Q: What is the starting design, and how does it sit on its target?

A: It is a 92-residue minibinder against a GNAT family N-acetyltransferase from Allomuricauda. All structures and binding effects here are computed, not measured.

Q: The target sequence is: MKISFRTCNASDFDVIADLIINLYEEDPGLIQMTKEKAFNTLDLLSKKSDLGAVLVIENKAEIIGYCILINYWSNEYGGNILHIDELYLKPDYRSKGIGSQLIYQLAKSKFANAVELQLEVTPGNSRAKKLYEKLGFTVRKNTAYEMGLD

The starting binder is: MLSAKERMRRRKRKMVRRLREAGKDELADLAEEEFEEAIDRIDDGAGTKYHFFMVDGENADVLNELSIFIYELSERDDDEIEAELDAFIASL

Computed backbone of the complex, before any changes:
Amino acid sequence: MKISFRTCNASDFDVIADLIINLYEEDPGLIQMTKEKAFNTLDLLSKKSDLGAVLVIENKAEIIGYCILINYWSNEYGGNILHIDELYLKPDYRSKGIGSQLIYQLAKSKFANAVELQLEVTPGNSRAKKLYEKLGFTVRKNTAYEMGLD
Amino acid sequence: MLSAKERMRRRKRKMVRRLREAGKDELADLAEEEFEEAIDRIDDGAGTKYHFFMVDGENADVLNELSIFIYELSERDDDEIEAELDAFIASL
């Protein structure tokens, strides 16, 4: 099976937004995802590539998933950190090494001139934790805090 | 100015030539076929970048390493990319 990925463009937005909704239906958080929020993210990242990218994952002509990548500069690391914000595959394409190989290709190619890859795993997802540790990720030692600004 | 497709084809031709010079004729034939098929699927729209990888198959790991040298996923210098390609081929 030959899997390809490419940057997202405007013709992909409807399909990718539907997949984003599917991710949040499968793994709901405290905040509801909407198609409007998904579209705004896709539109922003397509226009401002320095902020990040959306990758479309395909098997031949079929879109099978997506990956949202966020760039941020780290003074400590002296370079761009590439944060893997979301990675979604349709159910039939899971557990086939696709996600792992995608992440490996991003790391090996130094996508967006990154000096580090980062991601977050939900606390109960031990399978993802094991996968990412096998890929070379380590747990960050600092605790993250957040505050909503309404 | 060369399109993204034409640049990738140039890199593929250089890679295939280097593989044959190293005596890797079967791998060169396979790389030529697999990468040309993948490049043909690329839309030459501005700002679109393509990369592919094999999930299965006998030479998937080697083809995946070789594919990194074709695609424009980073802004690395062409001379650096070619030197890394030569080192990888020598390791085979």
């Amino acid at each position: 099976m030959k899997i390809s990925f490419r940057t997202c463009n405007a013709s992909d937005f409807d399909v990718i937004a539907d997949l984003i909704i599917n991710l949040y239906e499968e793994d709901p958080g405290l905040i509801q995802m909407t198609k409007e929020k998904a579209f705004n993210t896709l539109d922003l990242l397509s226009k401002k590539s320095d902020l990040g990218a959306v990758l479309v994952i395909e098997n031949k002509a079929e879109i099978i998933g997506y990956c949202i990548l966020i760039n941020y500069w780290s003074n400590e690391y002296g370079g761009n950190i590439l944060h893997i914000d979301e990675l979604y595959l349709k159910p039939d394409y899971r557990s086939k090494g696709i996600g792992s190989q995608l992440i490996y290709q991003l790391a090996k190619s130094k996508f967006a001139n990154a000096v580090e890859l980062q991601l977050e795993v939900t606390p109960g997802n031990s399978r993802a934790k094991k996968l990412y540790e096998k890929l070379g990720f380590t747990v960050r030692k600092n605790t993250a805090y957040e505050m909503g600004l309404d | 100015m060369l399109s993204a497709k034409e640049r990738m084809r140039r890199r593929k031709r250089k890679m295939v030539r280097r593989l044959r010079e190293a005596g890797k004729d079967e791998l060169a034939d396979l790389a030529e076929e697999e990468f040309e098929e993948a490049i043909d699927r690329i839309d030459d729209g501005a700002g679109t970048k393509y990369h592919f990888f094999m999930v299965d198959g006998e030479n998937a790991d080697v083809l995946n390493e070789l594919s990194i040298f074709i695609y424009e996923l980073s802004e690395r210098d062409d001379d650096e990319i070619e030197a890394e390609l030569d080192a990888f081929i020598a390791s085979l």

Where do they meet?

A: The binder's strand pairs with the target's first strand: binder K49, H51, F53 and V55 form backbone hydrogen bonds with target T7, F5, I3 and M1, respectively. The binder's third helix lies against the target helix carrying Q101 and Q105, while its second helix reaches target K2.

Q: Call the best design so far the parent. What happens with R to M at position 41 and V to L at position 55?

A: Helix residue R41 only grazes the target, while loop residue V55 nestles against target M1, I3, K96 and I98. Predicted affinity falls. M41 has no stable contact, L55 touches only target K2, and binder F52 replaces H51 in pairing with target F5. The strand apparently slips out of register.

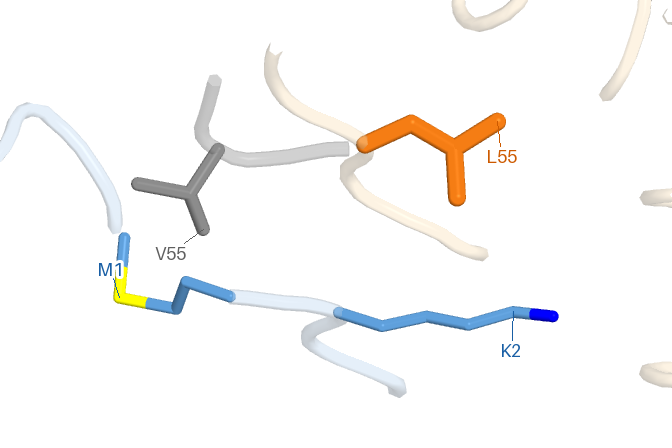
V to L at position 55 near target M1 and K2, with the old binder laid onto the new pose, the old side chain gray, the new orange and target residues blue. Here and below, any dashes link polar atoms that lie close in one sampled model; only those that persist from model to model count as bonds in the text.

Q: And V to T at position 55 alone?

A: This alters the same packed valine, and is predicted to weaken binding. T55 hydrogen-bonds to the backbone of target M1, but the packing disappears and the pose shifts. Threonine has nearly valine's shape, so its hydroxyl probably suits this greasy spot poorly.

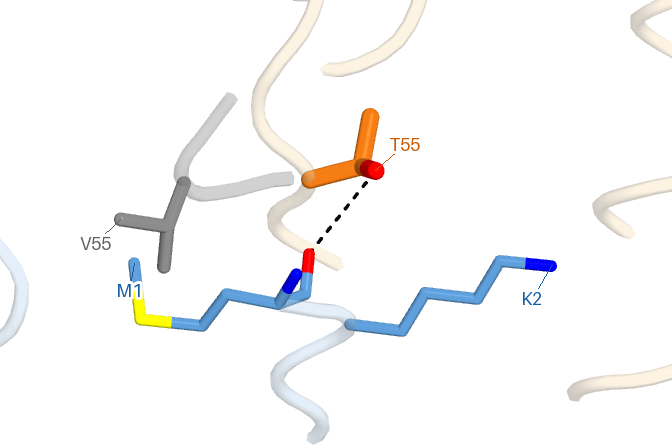
V to T at position 55 near target M1 and K2, with the old binder laid onto the new pose.

Q: What about Y to I at position 50?

A: Strand residue Y50 rests against target R6. Predicted affinity is about the same, and the parent stays. I50 merely brushes target F5 and R6, suggesting that the tyrosine's packing contributes little.

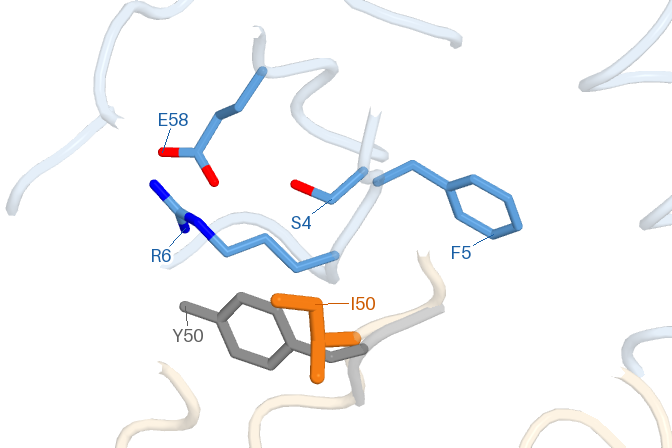
Y to I at position 50 near target S4, F5 and R6.

Q: Suppose V to W at position 55 comes with E to F at position 65?

A: V55 sits against target I3 and I98, and E65, in the third helix, hydrogen-bonds to target Y104. The mutant's predicted affinity is lower. F65 still touches Y104, but W55 finds no lasting contact and the pose moves. Tryptophan may be too bulky here.

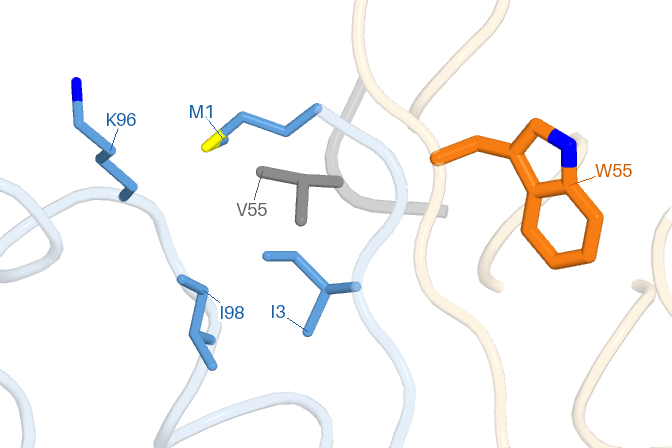
V to W at position 55 near target M1, I3, K96 and I98.

Q: How does Y to W at position 50 fare?

A: Enlarging the ring that leans on target R6 is predicted to impair binding. W50 pairs with the backbone of target T7 and reaches F111, while binder F52 takes over pairing with target F5. The larger ring seems to favor the slipped register.

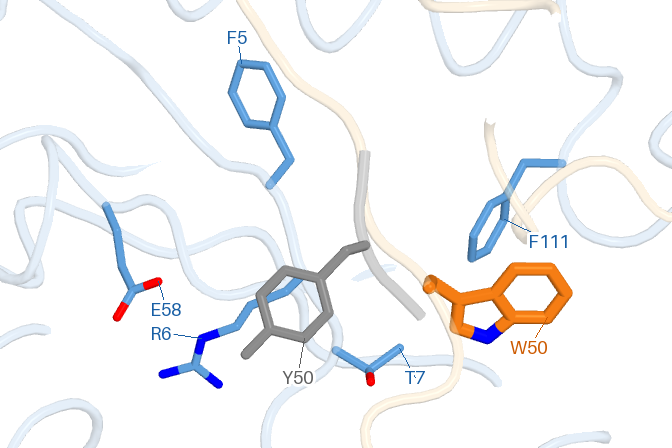
Y to W at position 50 near target R6, T7 and F111.

Q: What of F to N at position 52 with E to V at position 65?

A: Strand residue F52 covers target S4, and E65 meets target Y104. Predicted affinity falls sharply, and no reliable pose emerges. Asparagine is a poor strand former, which may matter, but the two effects cannot be separated.

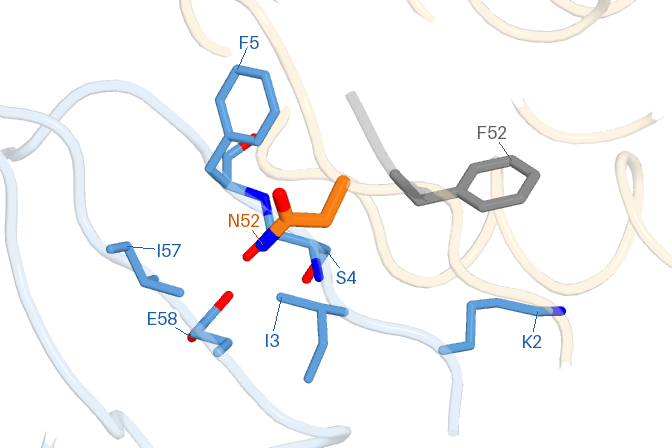
F to N at position 52, laid onto the parent's pose near target K2, S4 and F5.

Q: And V to I at position 55 with S to K at position 74?

A: V55 holds the start of the target strand, and helix residue S74 hydrogen-bonds to the backbone of target S109. The pair is predicted to diminish binding. Neither new residue keeps a stable contact in the shifted pose. Even one extra carbon at position 55 may fit badly, though the lost serine bond could also count.

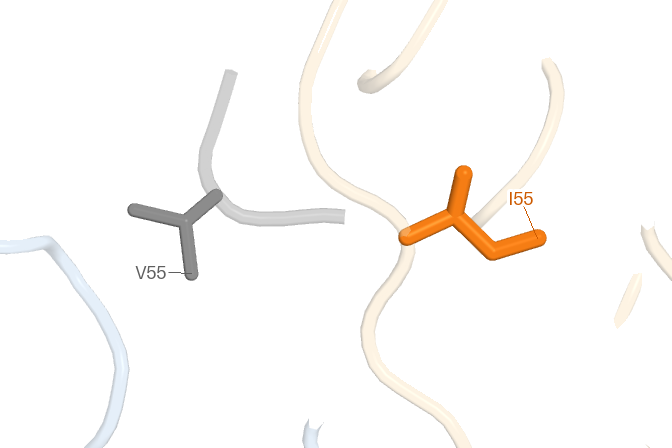
V to I at position 55, with the old binder laid onto the new pose.

Q: What do Y to E at position 50 and F to D at position 52 do?

A: These rings lie on target R6 and S4. Predicted affinity is far lower, with no dependable pose. Two neighboring acids plausibly destabilize the strand while removing its aromatic packing.

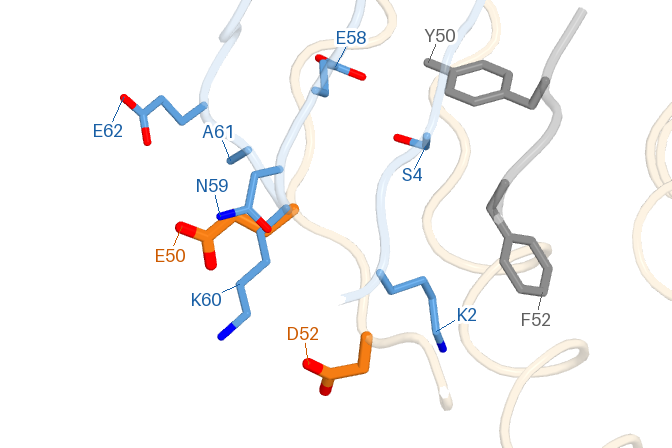
Y to E at position 50 and F to D at position 52, laid onto the parent's pose near target K2, S4 and E58.

Q: How about N to L at position 64?

A: N64, in the third helix, touches target Q101. The change is predicted to weaken binding greatly, leaving the binder's placement uncertain. A small polar residue may be preferred, but that contact hardly explains so large a loss.

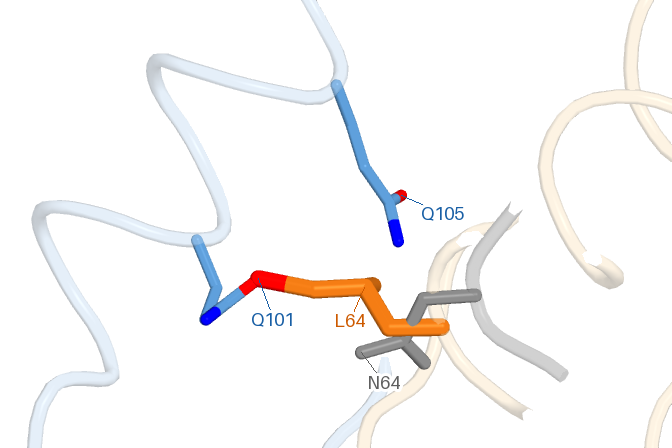
N to L at position 64 near target Q101 and Q105.

Q: What follows from E to V at position 34 and K to T at position 49?

A: Helix residue E34 forms a salt bridge with target K2, and loop residue K49 meets target T7 through its backbone. Predicted affinity rises, and this mutant becomes the parent. V34 has no persistent contact, whereas T49 keeps the pairing, adds hydrogen bonding to T7 and touches target F111. Threonine may secure this end of the strand, although neither change is tested alone.

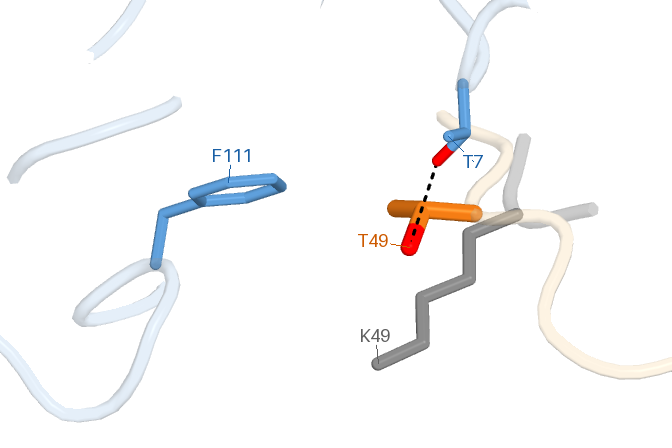
K to T at position 49 near target T7 and F111.

Q: On that parent, what about H to F at position 51 with F to Y at position 53?

A: In the strand, H51 lies against target F5, and F53 sits among target I3, F5, I98, Q101, L102 and Q105. Together the changes are predicted to impair binding severely. No trustworthy pose remains to show which is responsible.

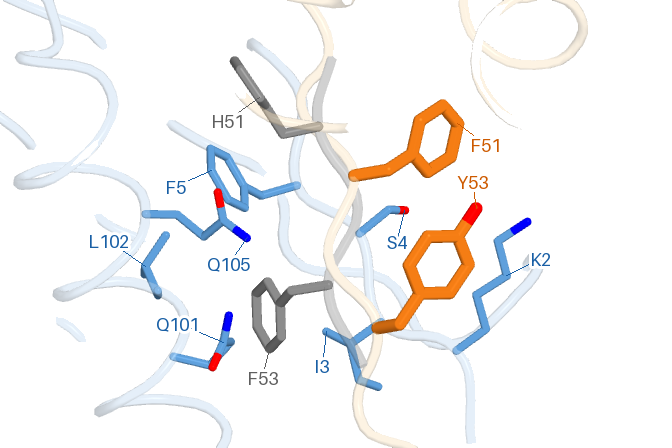
H to F at position 51 and F to Y at position 53 near target I3, F5, L102 and Q105.

Q: And Y to H at position 50 with F to S at position 52?

A: Both rings now touch target S4, and F52 also meets K2. Predicted affinity is much lower. H50 only skims the target, and S52 keeps just the K2 contact. Since position 50 tolerates isoleucine in the earlier parent, losing F52 is the likelier cause.

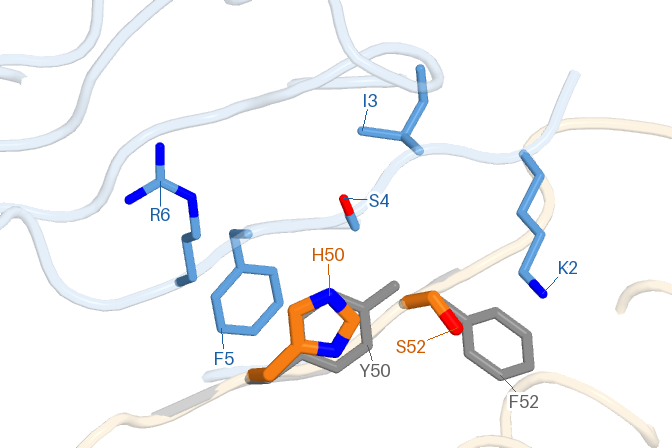
Y to H at position 50 and F to S at position 52 near target K2, S4 and R6.

Q: What does F to Y at position 53 do by itself?

A: F53 occupies the groove between the target's strand and helix. Predicted affinity falls steeply, with no reliable pose. The largely nonpolar groove probably cannot accommodate the hydroxyl, which could also account for the earlier double mutant containing Y53.

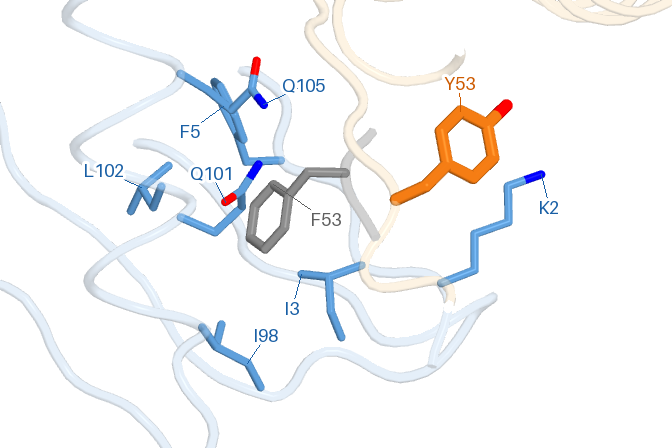
F to Y at position 53 near target I3, F5, I98 and L102.

Q: How do F to L at position 52 and D to H at position 56 fare?

A: F52 covers target K2 and S4, and loop residue D56 hydrogen-bonds to the backbone of target M1. This combination is predicted to diminish binding greatly, and its pose is unresolved. Losing either the flat ring or the loop's hydrogen bond might loosen the strand.

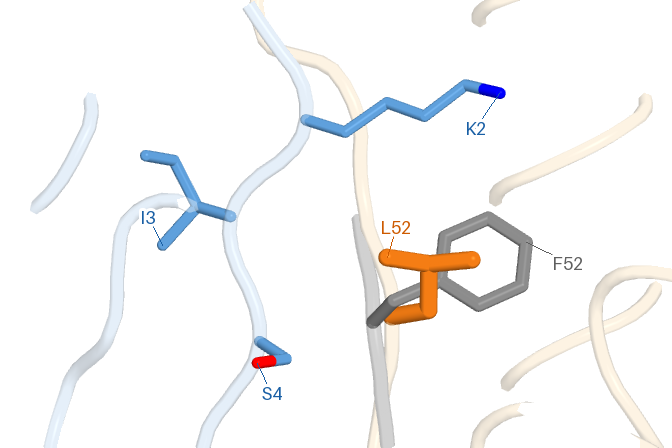
F to L at position 52 near target K2, I3 and S4.

Q: What about H to F at position 51 by itself?

A: H51 pairs with and rests on target F5. The change is predicted to strengthen binding and is carried forward. F51 keeps those contacts and adds target L102 and Q105, while binder F53 gives up its packing against target I3, F5 and L102. The more hydrophobic ring at position 51 likely fills the groove better than histidine.

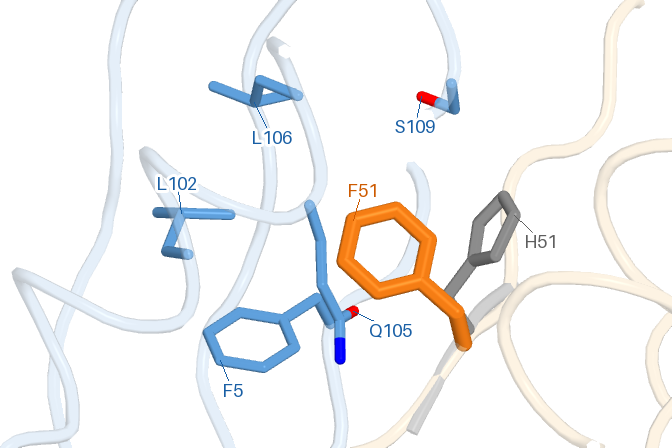
H to F at position 51 near target F5, L102 and Q105.

Q: And F to T at position 53?

A: In this parent, F53 still pairs with target I3 and touches I98 and Q101. The mutant has far lower predicted affinity and cannot be placed with confidence. Threonine suits strands, but is probably too small and polar to replace the ring.

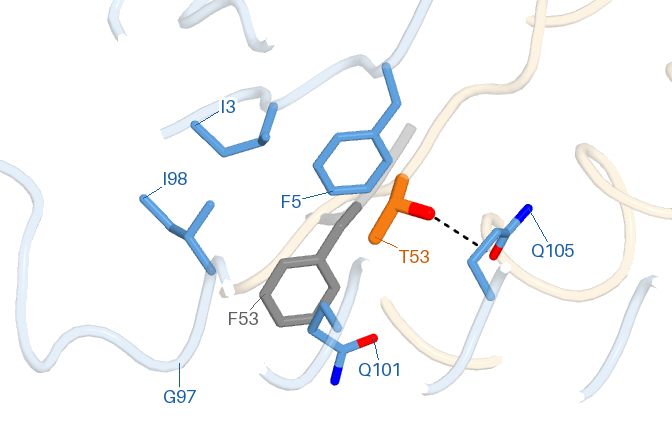
F to T at position 53 near target I3, I98 and Q101.

Q: Which design is best overall?

A: The one with E to V at position 34, K to T at position 49 and H to F at position 51. Its predicted affinity is far higher than the starting design's, and its interface is modelled confidently.

Its sequence is: MLSAKERMRRRKRKMVRRLREAGKDELADLAEEVFEEAIDRIDDGAGTTYFFFMVDGENADVLNELSIFIYELSERDDDEIEAELDAFIASL

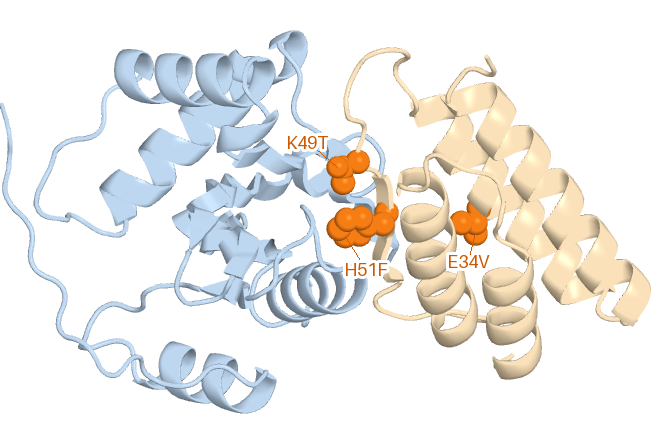
The final complex, with the target pale blue, the binder pale orange and the changed side chains as orange spheres.

Q: What does this target want from a binder?

A: The predictions favor a strand paired in register with target M1 through T7, with phenylalanines at binder positions 51 and 53 facing the groove beside the target helix. They favor compact, nonpolar V55 at one end and T49 at the other, though the threonine's gain is seen only alongside V34.

They also favor keeping binder N64 and probably F52, which is only ever replaced together with another residue. They argue against tyrosine or threonine at position 53, tryptophan at position 50, paired acids on the strand, and polar or, less certainly, larger side chains at position 55.